The target is CheW from Saprospira, possibly a single domain of it: MPKEENQQAYISLDELQQAAQEERKKMTDTTKGPQIQLVSFELGETTYALPISAAKEVLPCPPMAKIPKAQAHIQGVVNVRGEILAAINIFNLLDQKIGAEQKADFFLVLQQKDKKQGLLIPKLPETLKVNLQDLQKADGLFQNNPYIKALFQSPKGIAVLLDIDKI

The starting design is a 75-residue minibinder: MELSEEEEKRFEEMFEKLLEQIADFLEMFGDFSEEEIKEFQKEFRRYNEDYMRRYFLGEIEYYTFDENGNLVRRR

The binder's two helices cover a largely nonpolar target surface that includes Ile67, Pro68, Val77 and Ile84. Its two strands lie beside the target's Val58, reaching Ile52, Leu124 and Thr127. All structures and outcomes here are computed predictions, with no experiment to confirm them.

## Variant 1: F25M and L71F

The binder's Phe25, in helix 1, sits against target Ile67, Val77, Ile84 and Ala86, while its Leu71, in strand 2, touches target Leu124. With F25M and L71F, the binder likely ranks below the starting design. Met25 keeps only Val77, and Phe71 shifts to Pro125. A flexible methionine may cover this broad patch less well than a ring, though either replacement could be responsible.

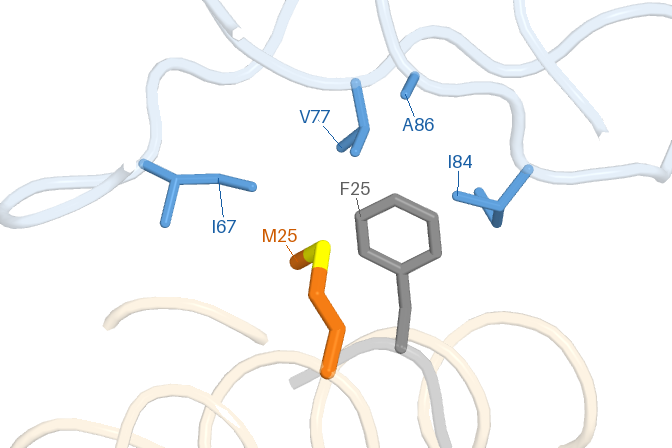
F25M near target Ile67, Val77, Ile84 and Ala86, with the old side chain gray, the new one orange and target residues blue. Each close-up shows one of several predicted models, with close polar atoms joined by dashes; the text counts only contacts that most of the models share.

## Variant 2: F40E

Phe40, in the binder's second helix, rests on target Lys66, Ile67 and Pro68. The interface after F40E is plausibly less stable. Glu40 only grazes Lys66 and Pro68, suggesting that a nearby lysine cannot compensate for lost nonpolar contact.

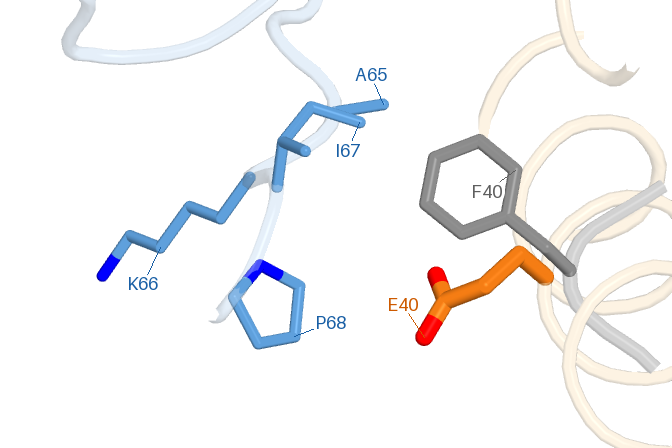
F40E with target Lys66, Ile67 and Pro68.

## Variant 3: F29L and F32Y

The binder's Phe29, in helix 1, contacts target Ile67, Ala70 and Ile74, and its Phe32, in the following loop, meets Pro68 and Lys69. Together, F29L and F32Y are expected to raise affinity, and both are carried forward in the best design so far. Leu29 makes little contact, but Tyr32 keeps the old partners, adds Ile67 and hydrogen-bonds to the Pro68 backbone. That bond is an appealing explanation, although neither replacement is tested alone.

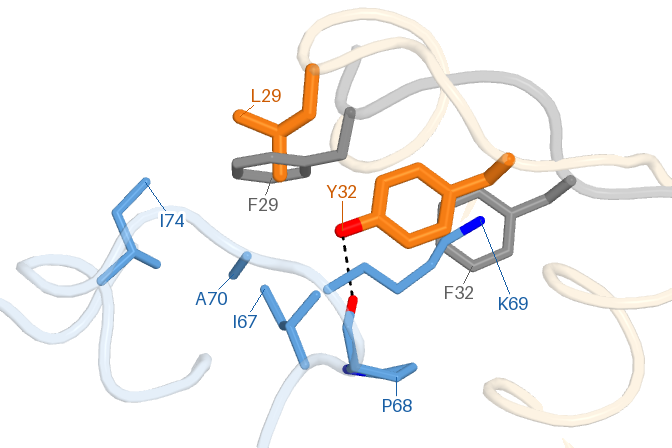
F29L and F32Y with target Ile67, Pro68, Lys69, Ala70 and Ile74.

## Variant 4: G69Y

The binder's Gly69, in strand 2, makes a backbone hydrogen bond to target Thr127. With G69Y, the binder likely ranks alongside the best design so far, so glycine stays. Tyr69 keeps the bond and leans on target Gln37, Ile52 and Thr127. Meanwhile, binder Phe65 loses Val58 and binder Asn68 loses its bond to Gln37, so gains and losses may cancel.

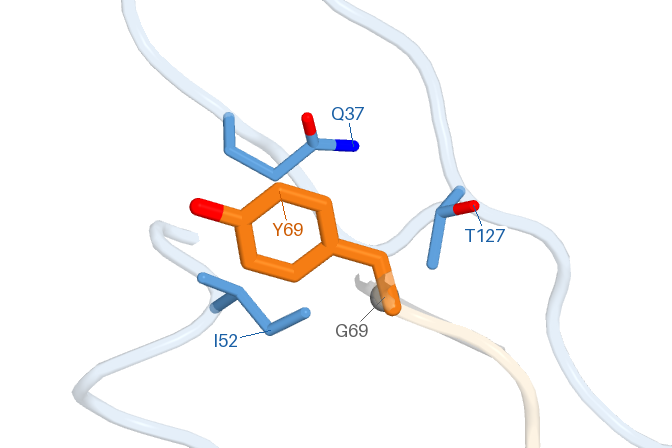
G69Y with target Gln37, Ile52 and Thr127.

## Variant 5: E61K and Y62R

The binder's loop residue Glu61 skims target Leu59 and Pro60, while its Tyr62, in strand 1, lies against Glu57, Leu59 and Arg81. After E61K and Y62R, the interface is plausibly less stable. Lys61 remains peripheral, whereas Arg62 gives up the ring's contacts and brings positive charge close to target Arg81. Repulsion may contribute, but the two effects are not separated.

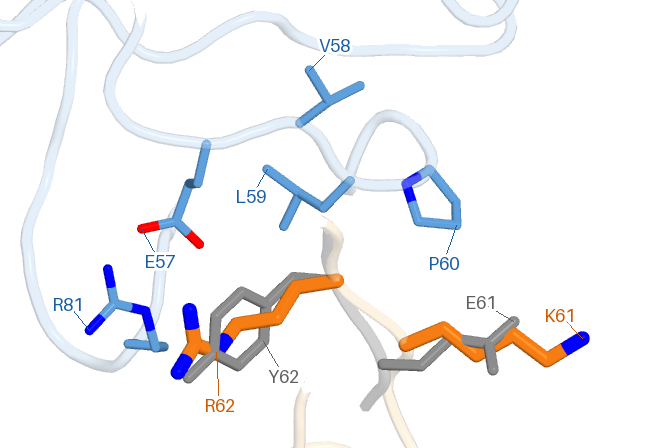
E61K and Y62R with target Glu57, Leu59, Pro60 and Arg81.

## Variant 6: Y63H and L71E

The binder's Tyr63, in strand 1, pairs backbone to backbone with target Val58 and touches both Val58 and Leu124, the latter shared with binder Leu71. Y63H with L71E is expected to lower affinity. His63 preserves those contacts, but Glu71 hardly reaches Leu124, and binder Phe65 loses Ala55 and Val58. Making both side chains more polar probably suits this hydrophobic spot poorly.

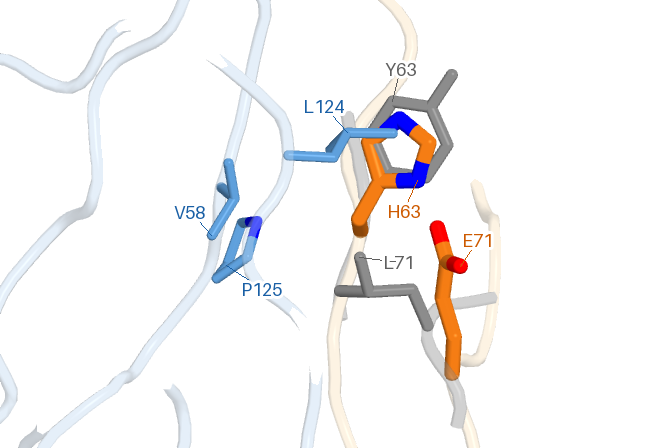
Y63H and L71E with target Val58, Leu124 and Pro125.

## Variant 7: N68K

Asn68, in the loop between the binder's strands, hydrogen-bonds through its backbone to target Gln37. With N68K, the binder likely ranks level with the best design so far, and asparagine is retained. Lys68 makes the same bond, which presumably depends little on the side chain.

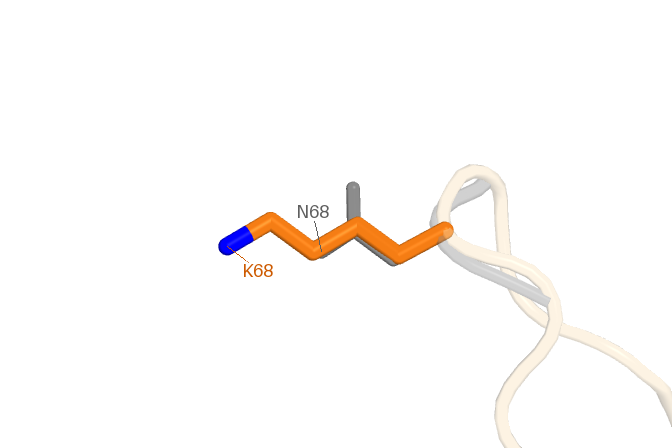
Close-up of N68K, with no target residue near enough to draw.

## Variant 8: F65V

The binder's Phe65, in strand 1, sits among target Val39, Ile52, Ala55, Val58 and Thr127. The interface after F65V is plausibly far less stable. Val65 reaches only Ile52, and binder Asn68 loses its bond to Gln37. Valine favors strands, but seems much too short to fill this pocket.

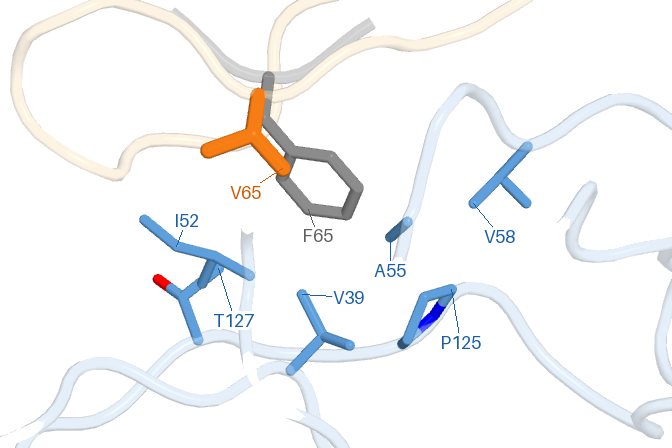
F65V with target Val39, Ile52, Ala55, Val58 and Thr127.

## Variant 9: F44R and Y55F

In binder helix 2, Phe44 contacts target Ala65 and Ile84, while Tyr55 lies along Arg81 and hydrogen-bonds to its backbone. F44R with Y55F is expected to lower affinity sharply. Arg44 loses Ile84 and puts a charge on a nonpolar surface. Phe55 still touches Arg81 but lacks the hydroxyl for the bond. Either loss, or both, could explain the drop.

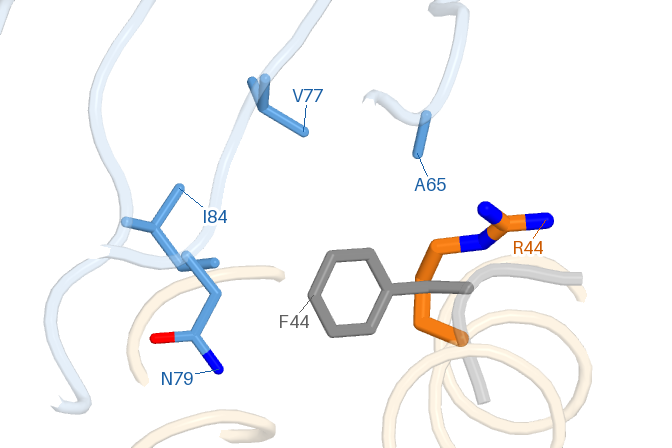
F44R with target Ala65, Val77, Asn79 and Ile84.

## Variant 10: F65L

This replacement returns to binder Phe65, in the pocket lined by target Val39, Ile52 and Val58. With F65L, the binder likely ranks below the best design so far. Like valine, leucine keeps only Ile52, though the predicted penalty is smaller. Hydrophobicity alone appears insufficient without the ring's reach and flat shape.

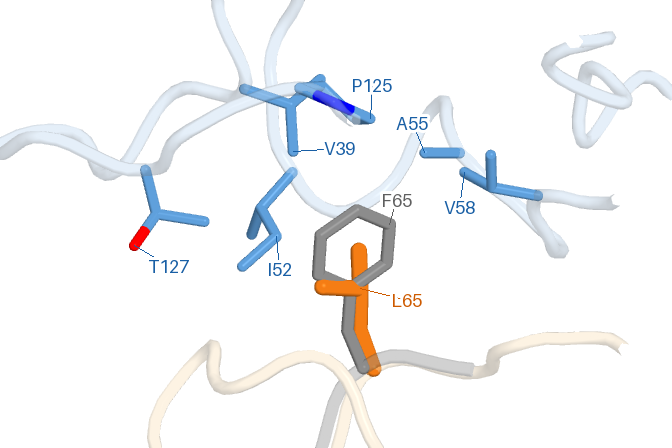
F65L with target Val39, Ile52, Ala55, Val58 and Thr127.

## Variant 11: D31K

The binder's loop residue Asp31 makes a backbone hydrogen bond to target Lys69. The interface after D31K is plausibly as stable as before, and aspartate stays. Lys31 keeps that bond, adds one to the Lys69 backbone and rests against that residue, while binder Tyr32 loses its packing against Pro68. Tolerance of a charge reversal suggests that charge matters little here.

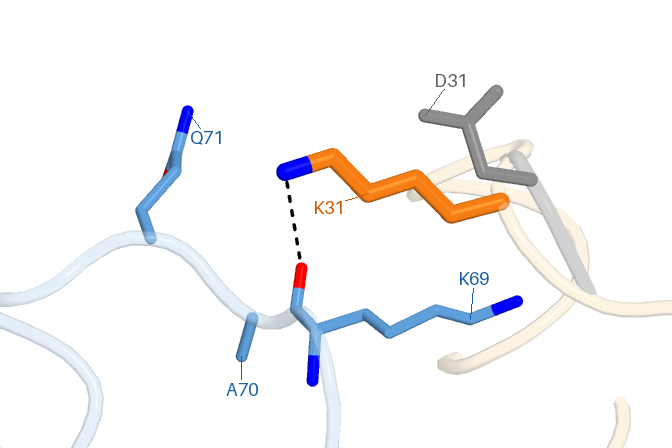
D31K with target Lys69, Ala70 and Gln71.

## Variant 12: F44W

Here binder Phe44, which touches target Ala65 and Ile84, is replaced on its own. F44W is expected to lower affinity. Trp44 keeps both partners and adds Asn79, so the contacts do not explain the decline. The larger ring may simply fit less comfortably.

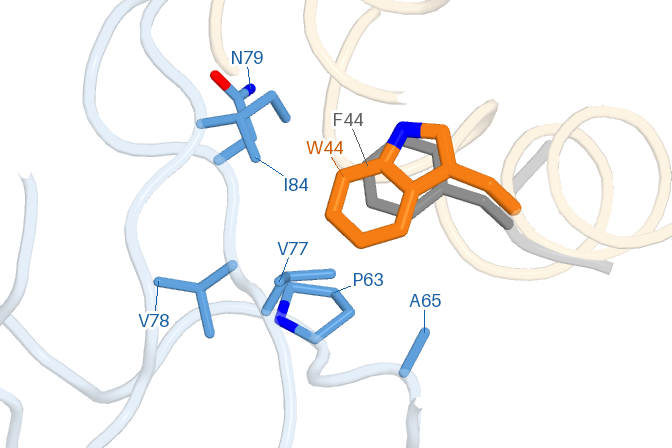
F44W with target Ala65, Val77, Asn79 and Ile84.

## Variant 13: Y62W

Binder Tyr62 lies across target Glu57, Leu59 and Arg81. With Y62W, the binder likely ranks alongside the best design so far, which keeps tyrosine. Trp62 touches the same residues. Considering the earlier arginine, an uncharged aromatic face may matter more here than ring size.

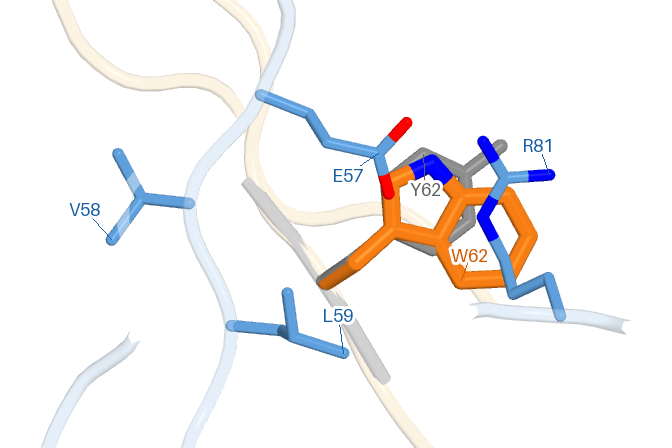
Y62W with target Glu57, Leu59 and Arg81.

## Variant 14: Y32S and G69L

Binder Tyr32 covers target Ile67, Pro68 and Lys69 and bonds to the Pro68 backbone, while binder Gly69 bonds to Thr127. After Y32S and G69L, the interface is plausibly much less stable. Ser32 has no lasting target contact. Leu69 meets Gln37 and Ile52 but drops the Thr127 bond, and the binder's Phe65 and Asn68 lose the same contacts as with G69Y. Since that variant tolerates bulk at position 69, losing Tyr32 is the likelier cause, though the missing Thr127 bond may also count.

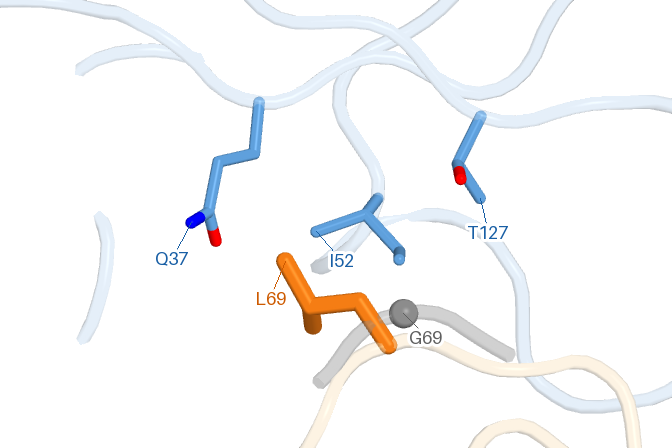
G69L with target Gln37, Ile52 and Thr127.

## Variant 15: R73L

Arg73, in the binder's second strand, has no persistent contact with the target. R73L is expected to raise affinity and is carried forward. Leu73 also stays off the target, and binder Tyr62 loses Leu59, so the contacts do not account for the gain. An indirect effect on the binder's own strands is possible.

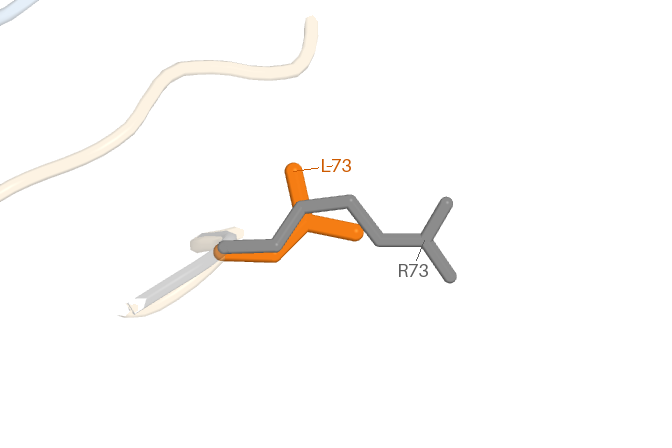
Close-up of R73L, with no target residue near enough to draw.

## The resulting design

The best design overall carries F29L, F32Y and R73L. It is predicted to bind better than the start, with a confidently modelled interface: MELSEEEEKRFEEMFEKLLEQIADFLEMLGDYSEEEIKEFQKEFRRYNEDYMRRYFLGEIEYYTFDENGNLVLRR

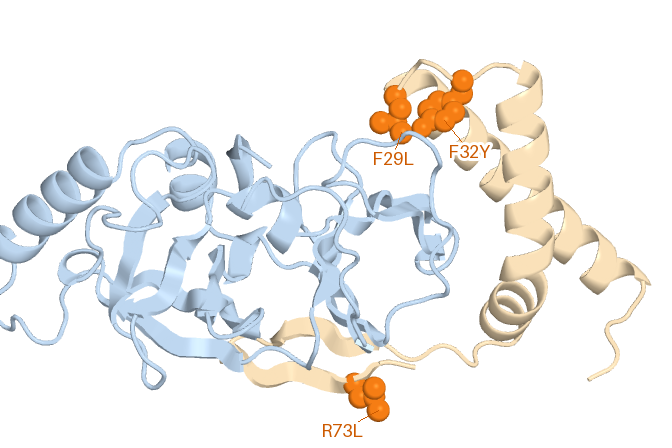
The final complex, with the target pale blue, the binder pale orange and side chains that differ from the start as orange spheres.

## What this target wants

The predictions favor aromatic binder side chains on the target's nonpolar patches. The clearest cases are Phe65 in the pocket around target Val39, Ile52 and Val58, Phe40 against Ile67 and Pro68, and Phe44 on Ala65 and Ile84. Position 62 accepts tyrosine or tryptophan beside target Arg81.

Paired replacements give less certain support to binder Phe25, to Tyr63 and Leu71 around target Leu124, and to Tyr32 and Tyr55, which can both pack and hydrogen-bond to the target backbone. Binder Leu18, Gln21 and Ile22 also meet target Ile84 but are untested. Positions 31 and 68 tolerate lysine, position 69 tolerates tyrosine with its backbone bond intact, and position 73 favors leucine over arginine for unclear reasons.

The modelled results argue against shrinking Phe65 or Tyr32, enlarging Phe44, placing charges on the nonpolar patches, or bringing positive charge next to target Arg81.